Mutating a nanobody against ribosomal protein uS17

A lone tryptophan sits on a strand of uS17, a small ribosomal subunit protein from Chlorobaculum tepidum, in a site it shares with methionines, lysines and arginines. This protein is the target, and the binder is a nanobody.

Target sequence: MSSGAETRGRKKSWLGKVVSDSMDKGIVVAVERRVQHPVYKKYFKKTTRLMAHDENNEAGVGDLVRITECRPLSKNKSCRLVEIVEKAK

Starting nanobody: QVQLQESGGGLVQPGGSLRLSCIASGRTSSISIMGWFRQVPGKERTFVSGILWGDGITYYVNSVKGRFTISRDRAKNTVYLQMNSLKPEDTAVYYCAAVDLSRLEQYWGQGTQVTVSS

In silico complex, binder last:
């Protein structure tokens, strides 16, 4: 019961909106966050468009999804679709 | 922290080919993903192709699959986009992009114009 929760709690994950889905086993997700300037302390929005793996081609443009950081087969990190939080339309 | 410089754009006729290059410099050791987006005036940038920097797994939007090939030279911190069988709808400014997943930072180049017209 708790083993899945422990795994989920150790990886970075992000919520974002799918902005591209017209590819095999891949989506592009726009992750928006608010960041504070370290000197001026004002908040501003940053958007990062991340390519993430979607093994079953489940997600479509406009969906709100959760993606997670995962280890690549080589050395650098990548992202995978974890769940579709809210379907578009 | 990361600077991207595209090159290789230009004017070609339909059916022609171009090869885009993008060289990353600066703090490149944390780059996780590189790729290409394109933008037509009045619209948002749209994804074209991407490559996972470590293992070289590639992704292509369906409209370019089979015609475009992304590749990388890790030693030169360079990503390439070989564009064959170009169509008028491929006309756009092509932007190189790089992502540092650890900081959730994304960097963009200045863009290179690709025009496919007779």
């Amino acid at each position: 019961m708790s083993s899945g929760a422990e795994t989920r709690g150790r990886k970075k994950s992000w919520l974002g909106k799918v902005v591209s889905d017209s590819m095999d086993k891949g989506i592009v997700v726009a992750v928006e966050r608010r960041v504070q300037h370290p000197v001026y302390k004002k908040y501003f929005k940053k958007t990062t468009r991340l390519m993430a793996h979607d093994e079953n081609n489940e997600a479509g443009v406009g969906d709100l999804v959760r993606i997670t950081e995962c280890r690549p087969l080589s050395k650098n990190k990548s992202c995978r679709l974890v769940e579709i939080v809210e379907k578009a339309k | 922290q990361v600077q991207l410089q595209e090159s290789g754009g230009g004017l070609v006729q339909p059916g022609g080919s171009l090869r885009l290059s993008c060289i990353a410099s600066g703090r490149t050791s944390s780059i996780s993903i590189m790729g290409w987006f394109r933008q037509v005036p009045g619209k948002e940038r749209t994804f074209v192709s991407g490559i996972l920097w470590g293992d070289g797994i590639t992704y292509y939007v369906n409209s370019v699959k089979g015609r475009f090939t992304i590749s990388r030279d890790r030693a030169k911190n360079t990503v390439y986009l070989q564009m064959n069988s170009l169509k008028p709808e491929d006309t756009a400014v092509y932007y190189c992009a790089a992502v540092d997943l650890s900081r959730l930072e994304q960097y963009w180049g200045q863009g290179t114009q690709v025009t496919v017209s007779s």

Every structure and effect on binding here is computed from a model of the interface, not measured. Each variant is made from the reference, the best design so far. Target residues are marked as such; the rest belong to the nanobody's framework or its binding loops, CDR1 to CDR3.

Problem. What do Asp55 to Tyr, Leu104 to Gly and Glu105 to Leu do to binding?

Solution. They greatly weaken predicted binding, leaving no reliable pose. In the reference CDR3, Leu104 lies against target Trp14, Arg33, Thr48 and Leu50, and Glu105 forms salt bridges with target Arg33 and Lys46. Losing these probably matters more than changing Asp55, at the interface's edge in CDR2.

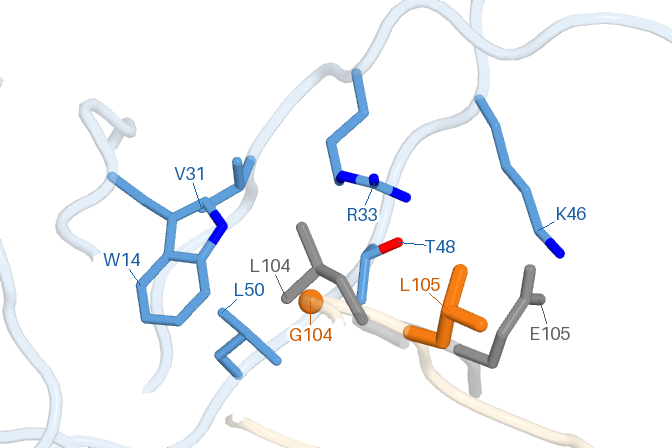
Leu104 to Gly and Glu105 to Leu, old side chains gray and new orange, with target Trp14, Arg33 and Lys46 in blue. Here and below, any dashes link polar atoms that lie close in one sampled model; the text counts only contacts that most of the models share.

Problem. Does binding get worse or better with Gly54 to Asn, Tyr59 to Val and Leu101 to His?

Solution. Far worse, the model predicts, with no dependable placement. Tyr59 in CDR2 covers target Met23 and Met51, while Leu101 in CDR3 meets target Leu50 and Cys79. Shortening one and making the other polar may spoil both greasy contacts.

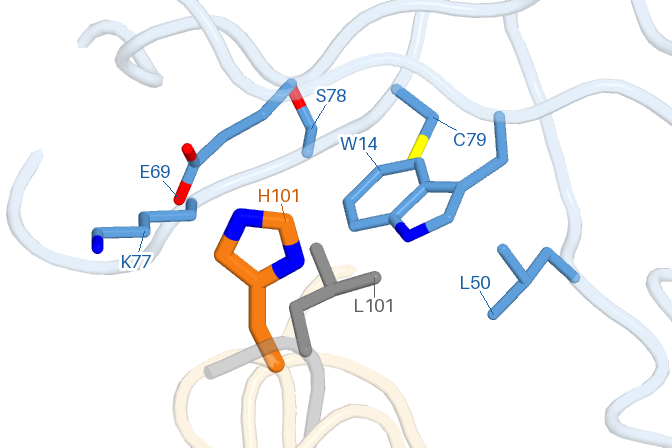
Leu101 to His, overlaid on the reference pose, near target Leu50 and Cys79.

Problem. If Ile57 to Trp, Tyr59 to Leu and Gln106 to Glu were made, would binding suffer?

Solution. No, predicted binding improves, and this becomes the reference. In CDR2, Trp57 gains contact with target Met51 and His53, while Leu59 still covers both target methionines. Glu106 in CDR3 keeps glutamine's hydrogen bond to the backbone of target Arg49 and adds a salt bridge to that arginine. The credit cannot be divided here.

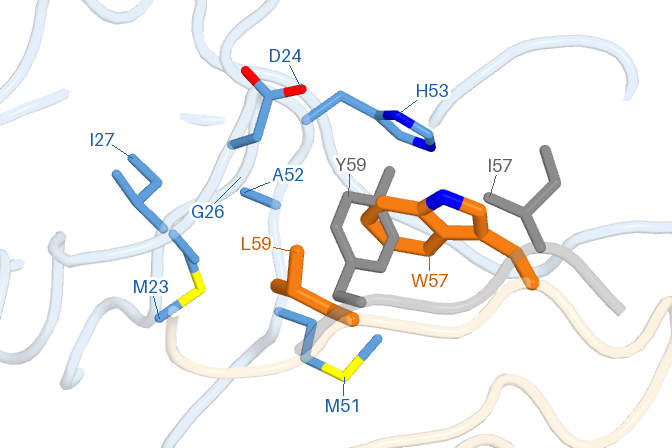
Tyr59 to Leu and Ile57 to Trp near target Met23, Met51 and His53.

Problem. Is binding better after Leu101 to Glu, or not?

Solution. Not. It is predicted to be far worse, without a trustworthy pose. Leucine nestles among target Trp14, Leu50, Lys77 and Cys79, where burying a charge probably costs more than the lysine can repay.

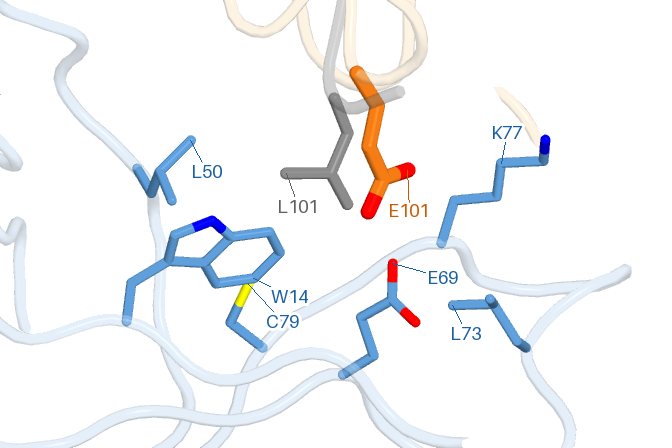
Leu101 to Glu, overlaid on the reference pose, near target Trp14, Leu50 and Lys77.

Problem. What do Trp57 to Val, Thr58 to Ser and Glu106 to Gln do to binding?

Solution. They weaken it in the model. Gln106 gives up the salt bridge to target Arg49, Val57 only grazes target Met51, and position 58 makes no lasting contact either way. The missing charge pair is a plausible but unisolated cause.

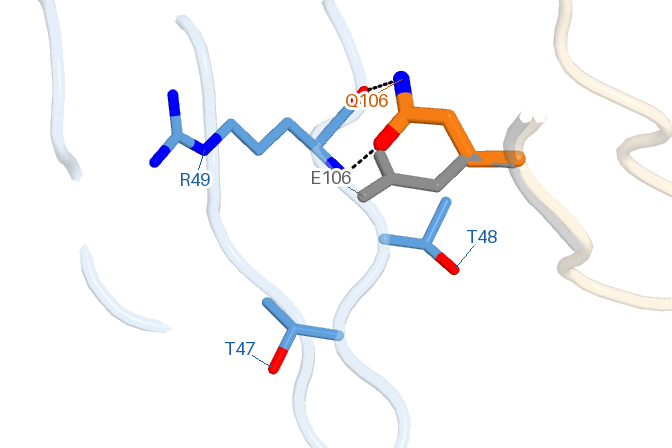
Glu106 to Gln beside target Thr47, Thr48 and Arg49.

Problem. Can you tell whether binding gets worse or better with Ile33 to Ser?

Solution. Better, by prediction, and Ser33 joins the reference. This CDR1 position goes from brushing target Met51 to making no stable contact. Elsewhere, nanobody Lys65 gains a salt bridge to target Asp24, but the local contacts do not explain the improvement.

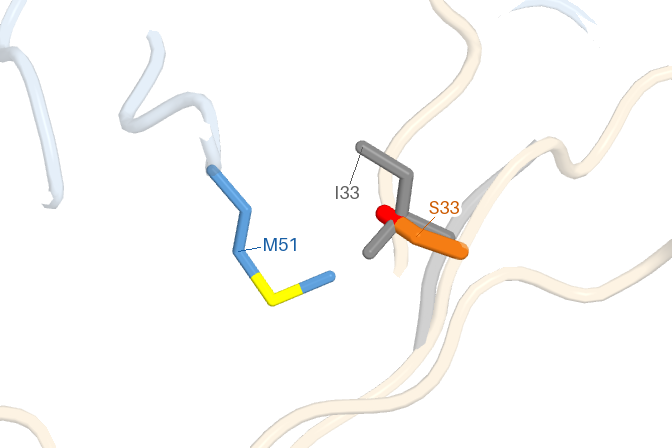
Ile33 to Ser near target Met51.

Problem. If Gly50 to Phe were made, would binding suffer?

Solution. Yes, predicted binding suffers badly, and no convincing complex emerges. Gly50 in CDR2 sits just within reach of target Met51, probably leaving no room for a ring.

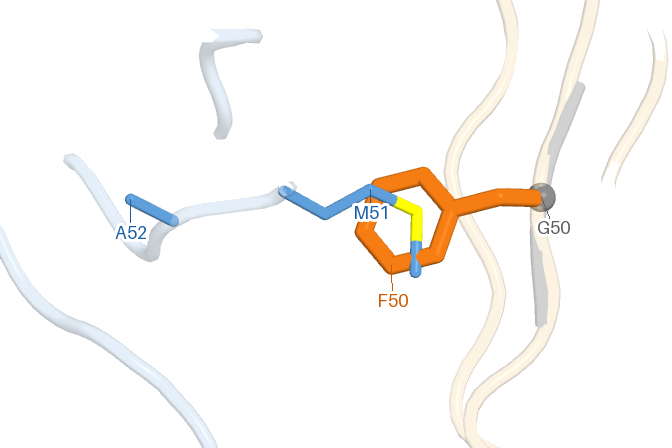
Gly50 to Phe, overlaid on the reference pose, near target Met51 and Ala52.

Problem. Is binding better after Gly54 to Ala, Asp55 to Ala and Leu104 to Tyr, or not?

Solution. Not. Computed binding is far worse and the pose uncertain. Gly54 and Asp55 merely skim target Asn76, whereas Leu104 fits against target Trp14 and Leu50. Tyrosine may be too bulky there, though the alanines could contribute.

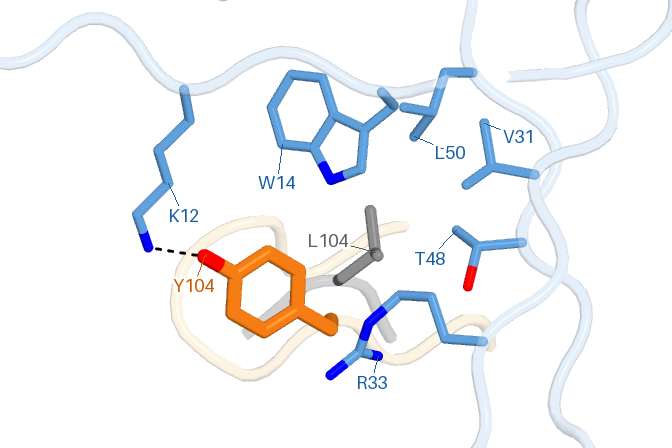
Leu104 to Tyr among target Trp14, Arg33, Thr48 and Leu50.

Problem. What does Leu52 to Asn do to binding?

Solution. It strengthens predicted binding and is carried forward. In CDR2, leucine rests on target Met51 and Ser78; asparagine hardly reaches them, and nanobody Lys65 loses its salt bridge. The contacts leave the gain unexplained, although a polar group may suit the neighbouring target Lys77 and Ser78.

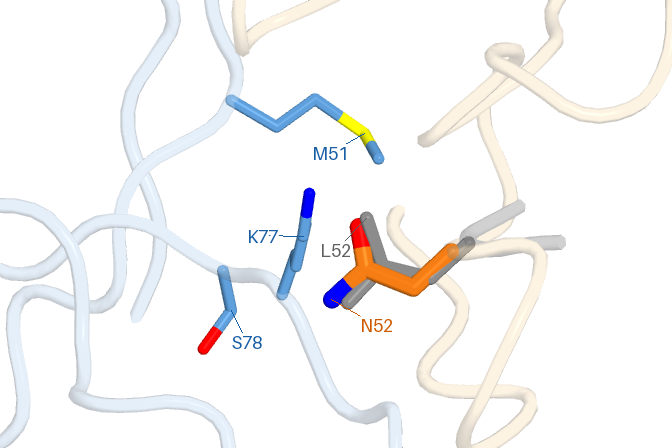
Leu52 to Asn near target Met51, Lys77 and Ser78.

Problem. Does binding get worse or better with Leu104 to Asp?

Solution. Worse, the model says. Aspartate keeps the backbone hydrogen bonds to target Arg33 and Thr48, adding a salt bridge to target Lys12 and a hydrogen bond to target Trp14. These apparently cannot replace leucine's hydrophobic packing.

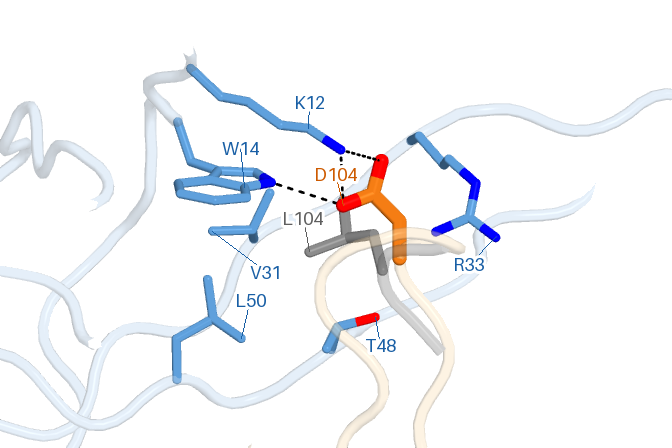
Leu104 to Asp among target Lys12, Trp14, Arg33 and Thr48.

Problem. If Gly50 to Thr, Leu104 to Asp and Glu105 to Trp were made, would binding suffer?

Solution. Yes, predicted binding falls steeply, with no settled pose. On top of the unfavorable Asp104, the variant removes the charge that pairs with target Arg33 and Lys46, and Thr50 may crowd target Met51.

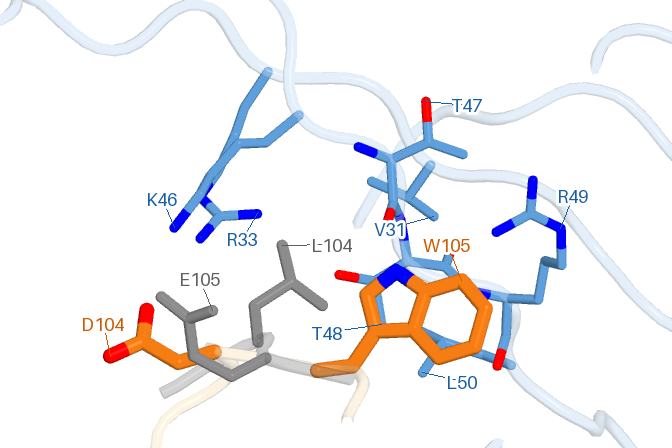
Leu104 to Asp and Glu105 to Trp, overlaid on the reference pose, near target Arg33 and Lys46.

Problem. Is binding better after Trp57 to Ile, or not?

Solution. Not better; it is predicted to be about the same, so Trp57 stays. Isoleucine loses the ring's contacts with target Gly26, Met51, Ala52 and His53, which therefore seem dispensable. This suggests that the earlier gain owes more to Leu59 or Glu106.

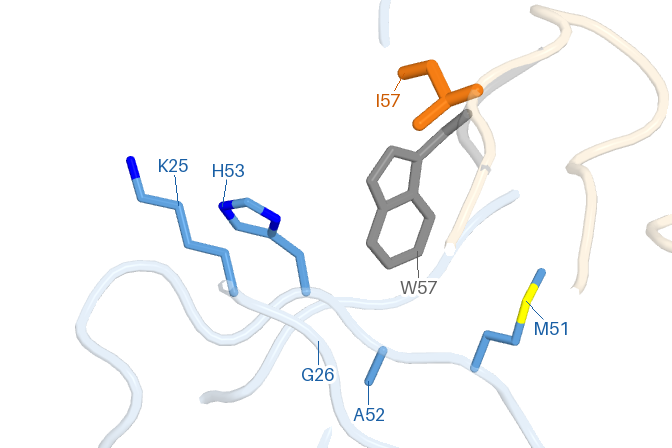
Trp57 to Ile near target Gly26, Met51 and His53.

Problem. What does Val99 to Ile do to binding?

Solution. Nothing notable; modelled binding holds steady, and the reference keeps valine. Val99 in CDR3 lightly touches target Thr48, Arg49 and Leu50. The larger isoleucine settles against target Thr48 without apparent benefit.

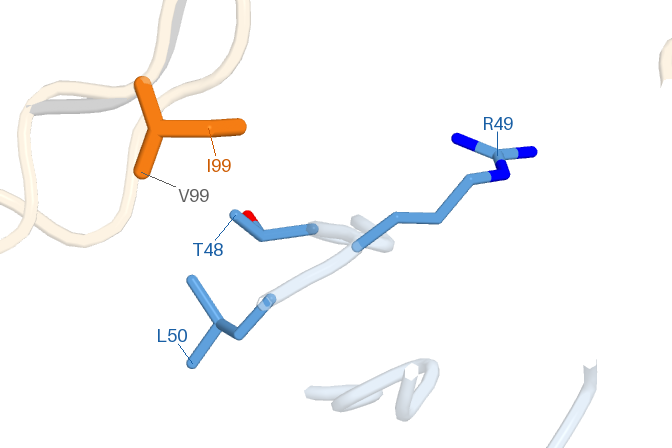
Val99 to Ile beside target Thr48, Arg49 and Leu50.

Problem. Can you tell whether binding gets worse or better with Asn52 to Asp, Leu59 to Ala and Ser102 to Thr?

Solution. Far worse is the prediction, and the nanobody cannot be placed reliably. Asn52 and CDR3's Ser102 make only glancing contacts, so suspicion falls on alanine being too short to cover target Met23 and Met51. The new charge at 52 may also matter.

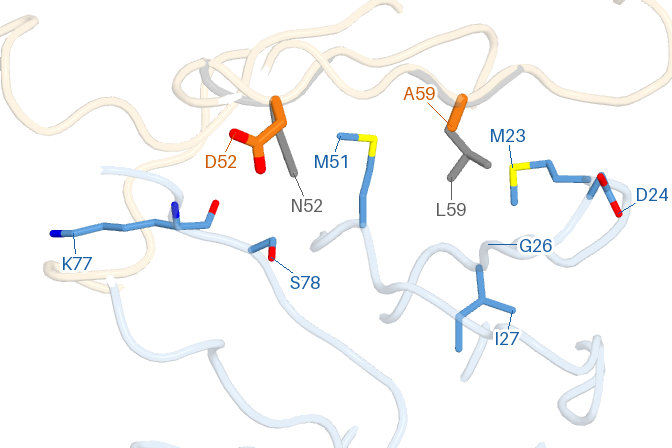
Leu59 to Ala and Asn52 to Asp, overlaid on the reference pose, near target Met23, Met51 and Lys77.

Problem. If Gly54 to Gln, Trp57 to Thr and Leu101 to Met were made, would binding suffer?

Solution. No, binding is expected to improve, and all three enter the reference. Gln54 leans on target Asn76, which glycine scarcely reaches, while Thr57 drops tryptophan's contacts. Flexible, nonpolar Met101 keeps target Trp14 and Cys79 and trades target Leu50 for Lys77 and Ser78. Nanobody Asn52 also gains hydrogen bonds to target Asn76 and the backbone of target Lys77. No single mutation can claim the gain.

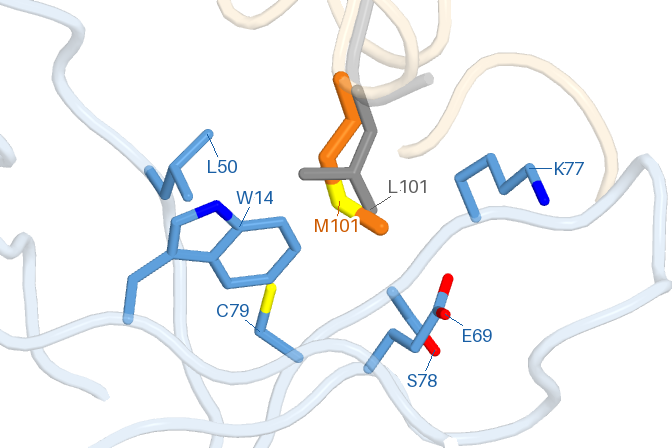
Leu101 to Met among target Trp14, Lys77, Ser78 and Cys79.

Problem. Is binding better after Leu59 to Val, or not?

Solution. Not. It is far worse in the model, with no credible pose. Leucine spans target Met23, Gly26 and Met51. Valine is also hydrophobic but shorter and branched nearer the backbone, so reach and shape seem to matter.

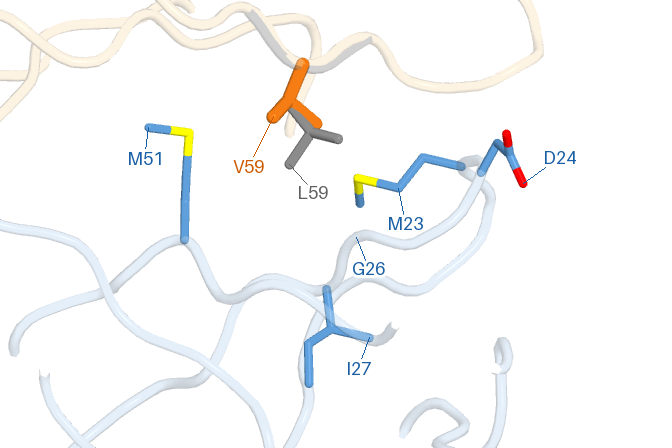
Leu59 to Val, overlaid on the reference pose, near target Met23, Gly26 and Met51.

Problem. What do Asn52 to Ser, Asp55 to Ile and Val99 to Pro do to binding?

Solution. They weaken predicted binding sharply. Positions 52 and 55 lose their hydrogen bonds to target Asn76, and 52 also loses its bond to target Lys77. Pro99 meets target Leu50 while nanobody Leu104 loses that contact, so proline may also distort CDR3.

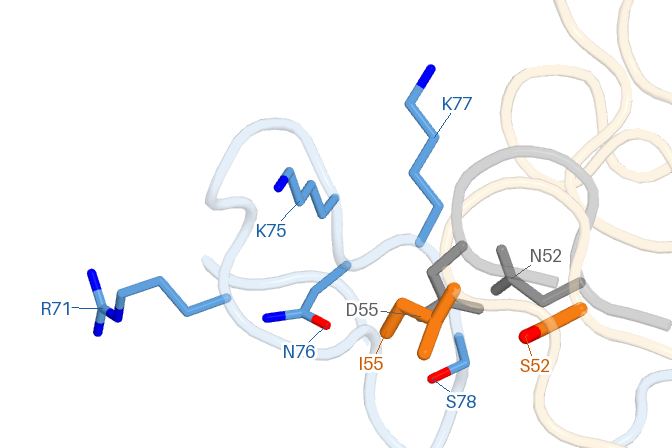
Asn52 to Ser and Asp55 to Ile near target Asn76, Lys77 and Ser78.

The best design overall carries Ser33, Asn52, Gln54, Thr57, Leu59, Met101 and Glu106. Its interface is confidently modelled, and it is predicted to bind far better than the starting nanobody.

Final sequence: QVQLQESGGGLVQPGGSLRLSCIASGRTSSISSMGWFRQVPGKERTFVSGINWQDGTTLYVNSVKGRFTISRDRAKNTVYLQMNSLKPEDTAVYYCAAVDMSRLEEYWGQGTQVTVSS

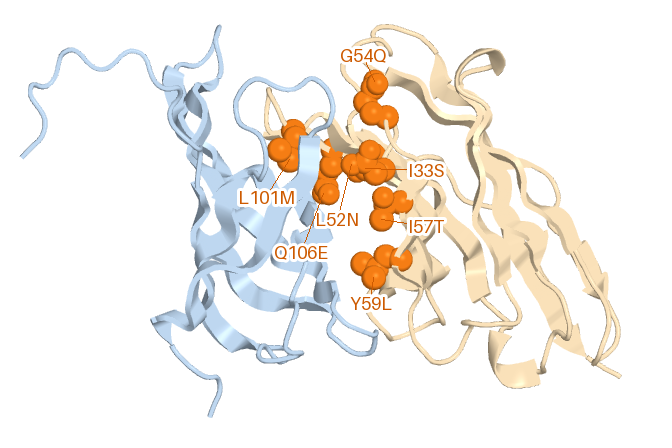
The whole final complex, target pale blue and nanobody pale orange, with side chains that differ from the start as orange spheres.

The predictions favor well-fitted nonpolar side chains on two patches. Leu104 and a methionine or leucine at 101 cover the area around target Trp14, while Leu59 and framework Phe47 cover target Met23 and Met51. Around these patches, they favor acids at 105 and 106, facing target Arg33, Lys46 and Arg49, and polar residues at 52, 54 and 55 beside target Asn76, though much of that evidence comes from combined mutations. Serine is preferred to isoleucine at 33, and position 57 is tolerant.

They argue against acids at 101 or 104, a short side chain at 59, and bulk at 50. Even on this positively charged target, an acid appears useful only where it does not displace hydrophobic packing.